A binder for this site on a VOC family protein from Bacteroidota faces a mixed chemical problem. The target's strands and a helical stretch present greasy side chains, while polar side chains and backbone groups lie among and around them. Covering the greasy groups is generally favorable, but a polar group that loses its water needs a new partner. Nothing here is measured at the bench: all structures and binding effects are computational predictions.

Target sequence: MEIKMVLLPIVTDDFENTVVFYKKITGKDVSLSAAHDGYQLNLVDHFVILGAVDGPEALEIPSLVNAIFVVDDLEAFWKILEKASKRIIIPVNRVSTGIRFIVEQKDGKVIEYLQLNDN

Starting binder: MDVSLFLDLLFNGADDDDDDTAEERFNKALKKYEKRVGTVSSRTRRLLLIAGAIFQWFGGDDQ

Predicted structure:
């Protein structure tokens, strides 16, 4: 079992300047951009820069998740986290891009564990 | 790369078949996307998966 990728949400009310900042400190360009349902996103390195077109209230729910751990074997992680977590926020469920769960760990961090769909 | 069109196809596309699994819905959206932009690489498909996963936090996911 392996954490293949860590994505760190950077929720911001100053989207354009935040993107410029993360491009500068990482030396990387935006690898992915999207706008959907009143949100806008640029991926810079491992940082998910996330803003809201409709105002800062829309950012409250996205701010709840501290990181996404993209993993190779979700069931292996679930066997550990089901018992080790402080609480289970969302149990294992299928979403359109893979299978995931969200927990609050004993260190207080809220982490989404996500196994992406295969090719 | 801008993937806003793909997200629209994934989350706002008409449900063509109520029996579709989540993976089948993704693959249908991908086929529609590829008709507009051309065949995507495995790297691009991975970026589309990541984008979809991120936006599933915000209410586009619990249909």

The minibinder has 63 residues. Its helix 3 lies against target residues including Leu32, Tyr39, Leu41 and Thr97. Its opening loop makes backbone hydrogen bonds to target Ser31 and Ser33, helix 1 meets target His36, and helix 2 rests on target Arg94 through Thr97. Each trial changes the parent sequence, meaning the best binder so far, and is compared with it.

Q: What does Met1Val/Asn12Asp/Asp15Pro do in the binder's loops?

A: It is predicted to be neutral, so the parent sequence stays. Val1 keeps the backbone hydrogen bonds to target Ser31 and Ser33, as expected of pairing that needs no particular side chain. A further bond from position 1 to target Ser33 disappears, while binder Asp2 gains one. Position 12 still only grazes target His36, and position 15 has no lasting contact.

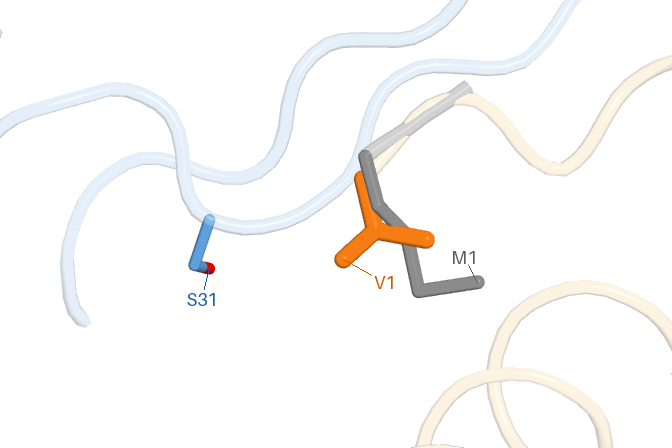
Met1Val beside target Ser31, with the old side chain gray, the new one orange and target residues blue, as in all close-ups. These views use one predicted model apiece and draw its polar contacts as dashes; the text counts only contacts that most of the models share.

Q: What follows from Ser4Trp/Leu10His/Leu49Thr, in helices 1 and 3?

A: Predicted affinity falls sharply, and the variant cannot be placed reliably. In the parent sequence, Ser4 bonds to the backbone of target Ala35, Leu10 skims target Ser96, and Leu49 lies against target Thr97, Leu116 and Asn117. Crowding by tryptophan or loss of the leucine's surface could be responsible.

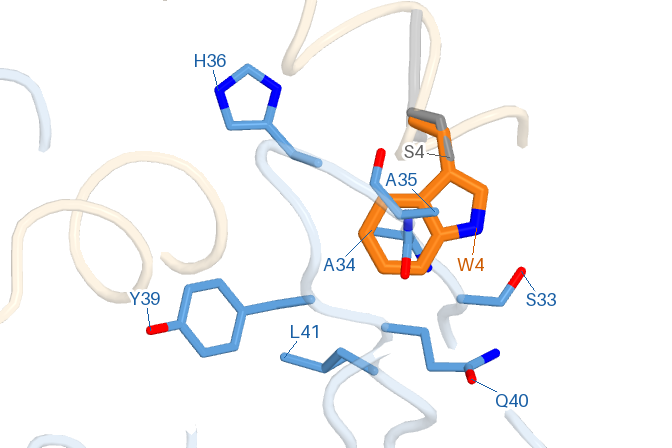
Ser4Trp, with the variant laid onto the parent's pose near target Ala35, His36 and Tyr39.

Q: How does Ala53Ser, in helix 3, fare?

A: Predicted affinity rises greatly, and this becomes the parent sequence. Alanine simply rests against target Thr97, whereas serine hydrogen-bonds to it and touches target Leu114. Nearby, contact with target Leu50 passes from binder Phe58 to Ile54 and Trp57. The likely advantage is a hydroxyl that satisfies a polar neighbor while adding little bulk.

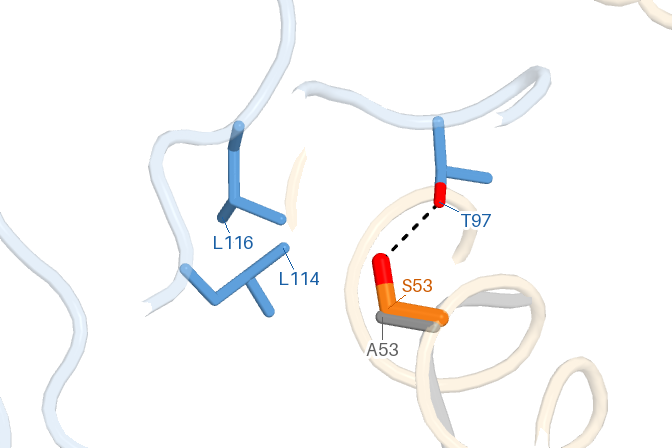
Ala53Ser with target Thr97, Leu114 and Leu116.

Q: What is the effect of Phe58Tyr, in helix 3?

A: The modelled interaction gets much weaker. Tyrosine keeps the contacts with target Tyr39 and Pro62 and adds target Leu50. However, binder Ile54 loses that leucine, Trp57 loses target Pro9, and Arg45 loses its bond to the backbone of target Asp118. The added hydroxyl finds no evident partner and may unsettle this largely nonpolar patch.

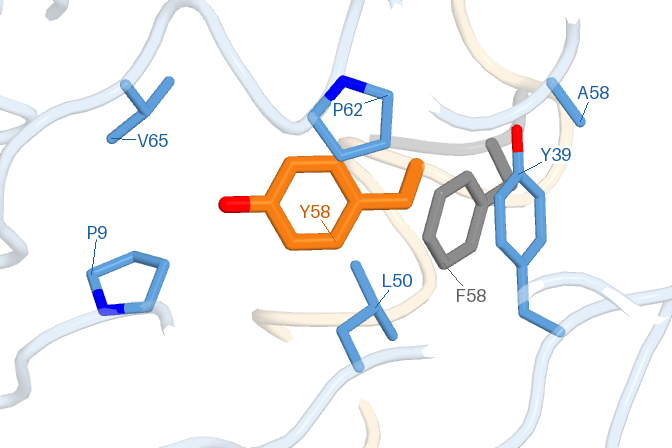
Phe58Tyr among target Pro9, Tyr39, Leu50 and Pro62.

Q: What does Phe11Met do in helix 1?

A: It scores about level with the parent sequence and is not adopted. Both side chains lie against target His36, which suggests that this contact does not require an aromatic ring.

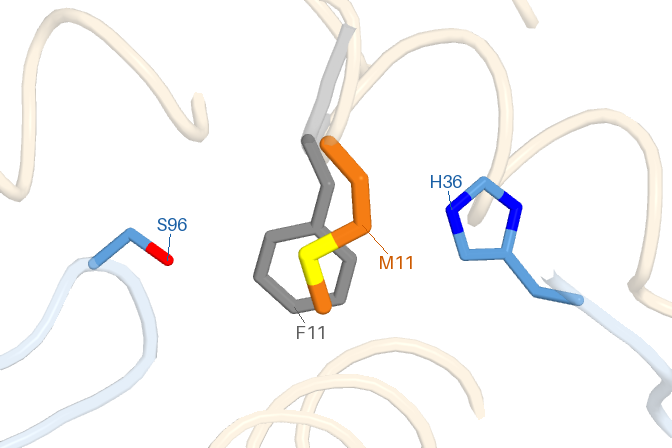
Phe11Met with target His36 and Ser96.

Q: How does Asp2His/Ala22Arg/Phe55Leu fare, spanning the opening loop and helices 2 and 3?

A: The predicted effect is strongly negative, with no dependable bound arrangement. In the parent sequence, Asp2 touches target Ser33, Ala22 meets target Arg94 and Val95, and Phe55 spans target Ala34, His36, Tyr39 and Leu41. Leucine may underfill the ring's space, and arginine may be repelled by target Arg94, but the changes are not tested separately.

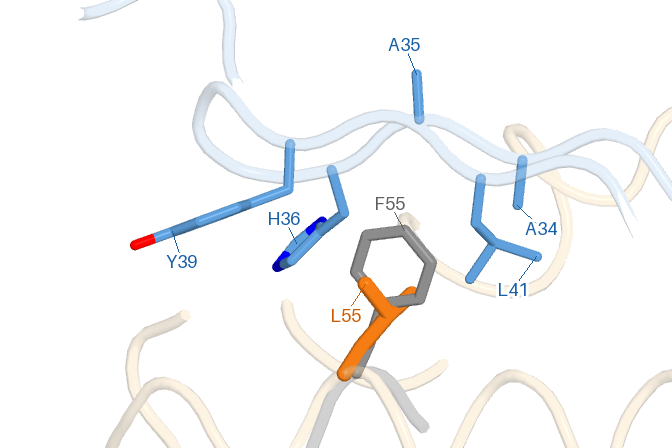
Phe55Leu with target Ala34, His36, Tyr39 and Leu41.

Q: What comes of Met1Leu/Phe26Tyr/Phe58His, in the same three segments?

A: The variant scores far below the parent sequence. Leu1 preserves backbone pairing with target Ser33, and His58 still meets target Tyr39 and Pro62. Tyr26 keeps target Ser96 but loses Thr97. Binder Gln56 gains hydrogen bonds, while Ile54 and Arg45 lose target Leu50 and Asp118, respectively. Those losses echo Phe58Tyr, so polarity at position 58 may contribute.

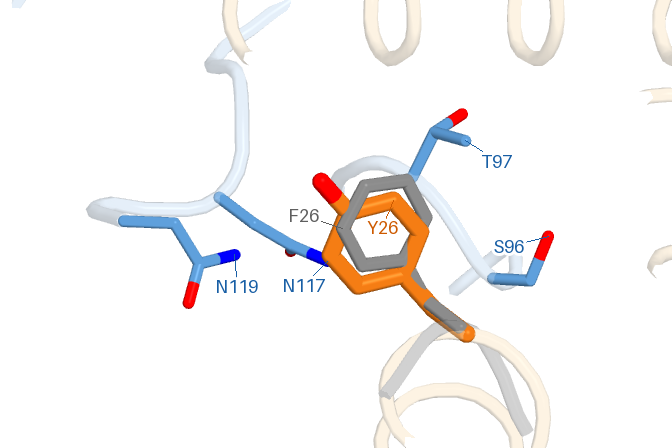
Phe26Tyr near target Ser96, Thr97 and Asn117.

Q: What happens with Leu10Tyr/Phe11Trp/Phe58Trp, in helices 1 and 3?

A: The set is predicted to be highly deleterious, and the binder's placement becomes uncertain. Beforehand, Leu10 brushes target Ser96 and Thr97, Phe11 meets target His36, and Phe58 sits against target Tyr39 and Pro62. Every replacement is larger, so crowding is plausible, though its location is unresolved.

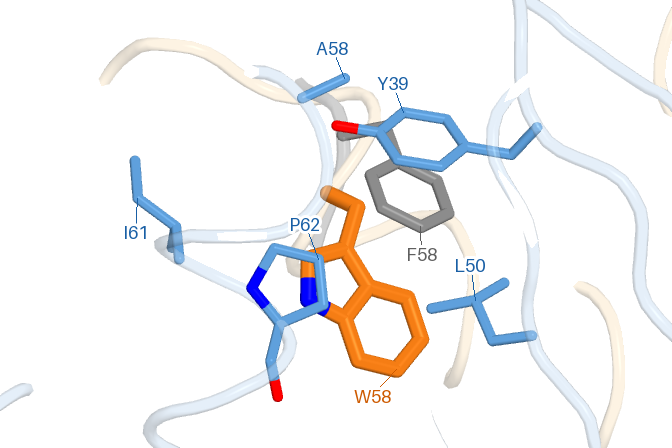
Phe58Trp with target Tyr39, Leu50, Ile61 and Pro62.

Q: What does Asp2Gln/Arg43Ile do, in the opening loop and helix 3?

A: Predicted affinity falls steeply, and no trustworthy complex emerges. The original Asp2 touches target Ser33, and Arg43 hardly reaches target Ser31. Both changes remove a charge, but such light contacts do not explain so large an effect.

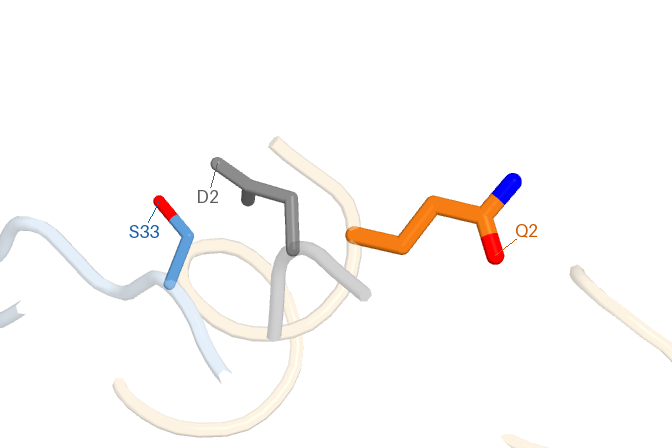
Asp2Gln beside target Ser33, with the variant laid onto the parent's pose.

Q: How does Met1Leu/Leu47Arg fare, also in the opening loop and helix 3?

A: The modelled interaction gets far weaker. Leu1 retains backbone pairing with target Ser33, Arg47 still touches target Leu32, and target Leu50 trades binder Trp57 for Phe58. With the contacts so similar, one possible cost is placing a charged group against the target's nonpolar Leu32.

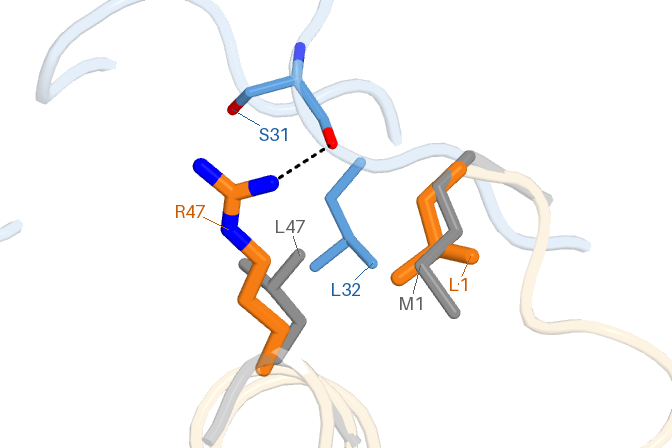
Met1Leu/Leu47Arg with target Ser31 and Leu32.

Q: What follows from Asn12His/Ala51Tyr/Gln56Val, in a loop and helix 3?

A: It scores far below the parent sequence and has no reliable docked position. Originally, Asn12 grazes target His36, Ala51 sits against target Leu32, and Gln56 touches target Val95 and bonds to target Ser96. Tyrosine may not fit the alanine's space, and valine's side chain cannot hydrogen-bond. Either could matter.

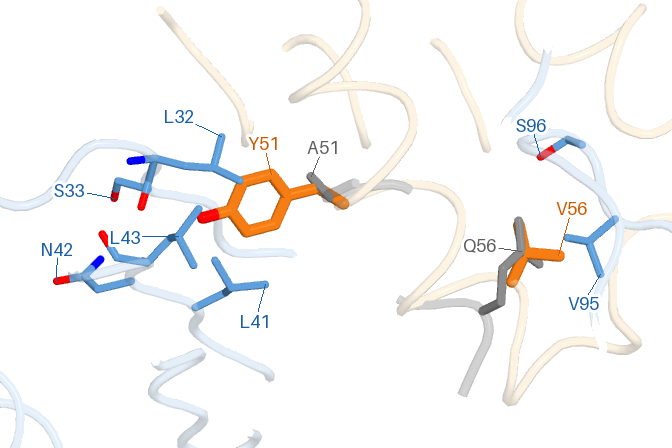
Ala51Tyr/Gln56Val, with the variant laid onto the parent's pose near target Leu32, Leu41, Val95 and Ser96.

Q: What is the effect of Asp2Thr/Ala22Leu, in the opening loop and helix 2?

A: The pair is predicted to be strongly deleterious. Thr2 nearly loses touch with target Ser33, while Leu22 keeps target Arg94 and Val95 and adds Ser96. Helix 3 contacts also shift: Ile54 and Trp57 give up target Leu50 to Phe58, and Trp57 exchanges target Pro9 for Ile102. The loosened opening loop or the altered packing may outweigh the added contact.

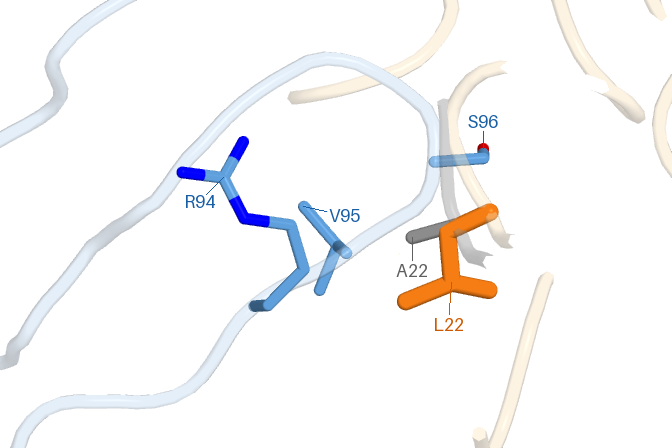
Ala22Leu with target Arg94, Val95 and Ser96.

Q: What does Asp61Asn do in the binder's tail?

A: Predicted affinity falls. Aspartate lightly brushes target Val95 and Ser96, whereas asparagine makes no lasting contact. Binder Arg46 also comes near target Lys4, a like charge. Removing a negative charge may worsen the electrostatic balance, though the local contacts offer little explanation.

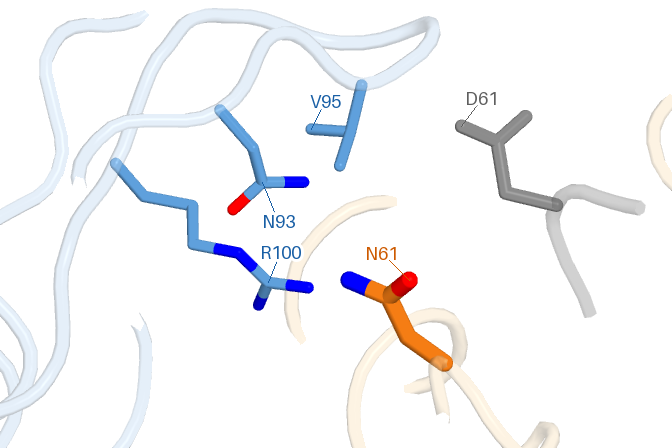
Asp61Asn near target Asn93, Val95 and Arg100, with the old binder laid onto the new pose.

Q: What comes of Arg45Tyr/Gln56Thr, both in helix 3?

A: The predicted effect is positive, and both changes join Ser53 in the parent sequence. Tyr45 keeps a hydrogen bond to the backbone of target Asp118 and adds packing against that residue and target Asn119. Thr56 stays against target Val95 but bonds to target Arg100 instead of Ser96. Each new side chain offers a hydroxyl together with a packing surface, which may suit these polar margins. Neither can be credited alone.

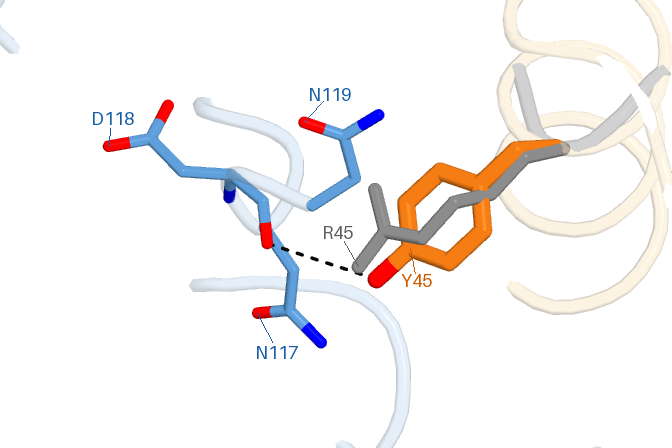
Arg45Tyr with target Asn117, Asp118 and Asn119.

Q: What happens with Ala22Pro/Glu23Arg/Gly60Phe, in helix 2 and the tail?

A: The modelled interaction gets stronger, and all three changes are carried forward. Glu23 and Gly60 have no lasting contacts, but their replacements do. Arg23 forms a salt bridge with target Asp118, bonds to its backbone and touches target Asn117. Phe60 covers target His36, Asp37 and Tyr39. Pro22 keeps target Arg94 and Val95 but loses Ser96, and binder Tyr45 stops packing against target Asp118. Charge pairing and added aromatic coverage plausibly outweigh these losses, in unknown shares.

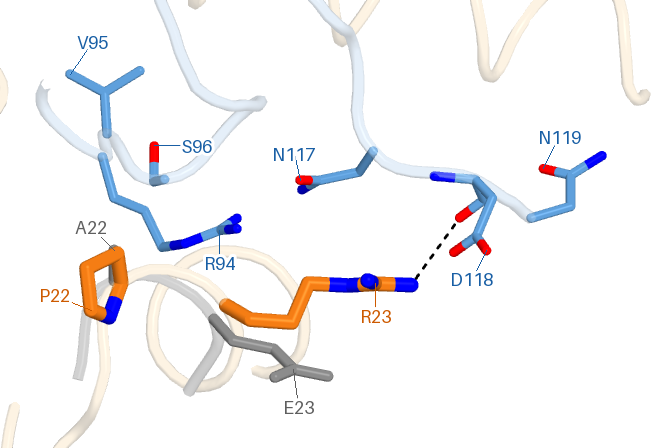
Ala22Pro/Glu23Arg with target Arg94, Val95, Asn117 and Asp118.

Q: How does Asp2Glu, in the opening loop, fare?

A: Predicted affinity falls a long way. Glutamate still touches target Ser33 but lacks aspartate's hydrogen bond to it. Farther off, binder Ser53 loses its backbone bond to target Thr97, Ile54 loses target Leu50 and Ile68, and Arg46 approaches target Lys4. Since the charge is unchanged, the extra length probably spoils the geometry. The poor results of the sets containing histidine, glutamine or threonine here also fit a need for aspartate's particular shape and chemistry.

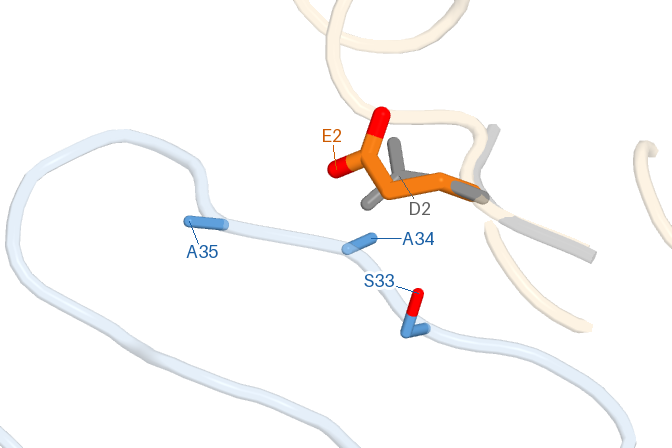
Asp2Glu with target Ser33, Ala34 and Ala35.

Q: What does Ala51His/Ile54Asp do in helix 3?

A: The predicted effect is severely negative, leaving the bound arrangement unresolved. In the parent sequence, Ala51 meets target Leu32, and Ile54 nestles among target Leu41, Val48, Leu50 and Ile68. Burying a carboxylate among those hydrocarbons is probably costly, and histidine may crowd position 51, as tyrosine might.

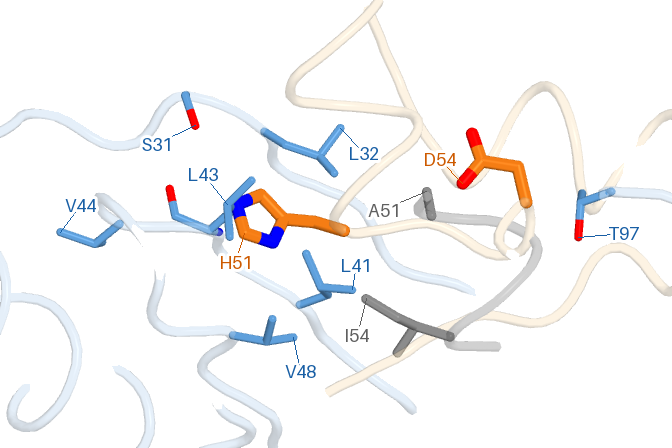
Ala51His/Ile54Asp, with the variant laid onto the parent's pose near target Leu32, Leu41 and Val48.

The best design overall carries Ala22Pro/Glu23Arg/Arg45Tyr/Ala53Ser/Gln56Thr/Gly60Phe. Its predicted affinity is far above that of the start, and its interface is modelled with confidence.

Final binder: MDVSLFLDLLFNGADDDDDDTPRERFNKALKKYEKRVGTVSSRTYRLLLIAGSIFTWFGFDDQ

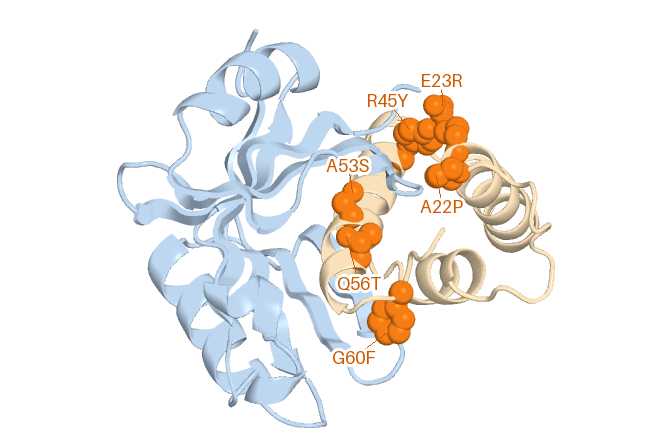
The whole final complex, with the target pale blue, the binder pale orange and side chains that differ from the start as orange spheres.

The predictions favor a binder with a nonpolar center on helix 3. Ile54 sits among the target's aliphatic side chains, Phe55 covers target His36, Tyr39 and Leu41, and Phe58 meets target Tyr39, Leu50 and Pro62. Trp57, never varied, reaches target Pro9, Val65 and Ile68 and bonds to target Glu112. Nonpolar Leu47 and small Ala51 appear to suit target Leu32, although both are changed only in combinations.

Around that center, the predictions favor short, well-placed polar groups. The clearest are Ser53 for target Thr97 and Asp2 for target Ser33, alongside the opening loop's backbone pairing. Asp61 is preferred to asparagine, while position 11 accepts phenylalanine or methionine. Tyr45 with Thr56, and Pro22 with Arg23 and Phe60, are supported as sets, providing partners for target Arg100 and Asp118 and more aromatic coverage. The same predictions argue against lengthening Asp2 or adding a hydroxyl to Phe58 and, less directly, against charge at binder positions 47 and 54 or bulk at position 51.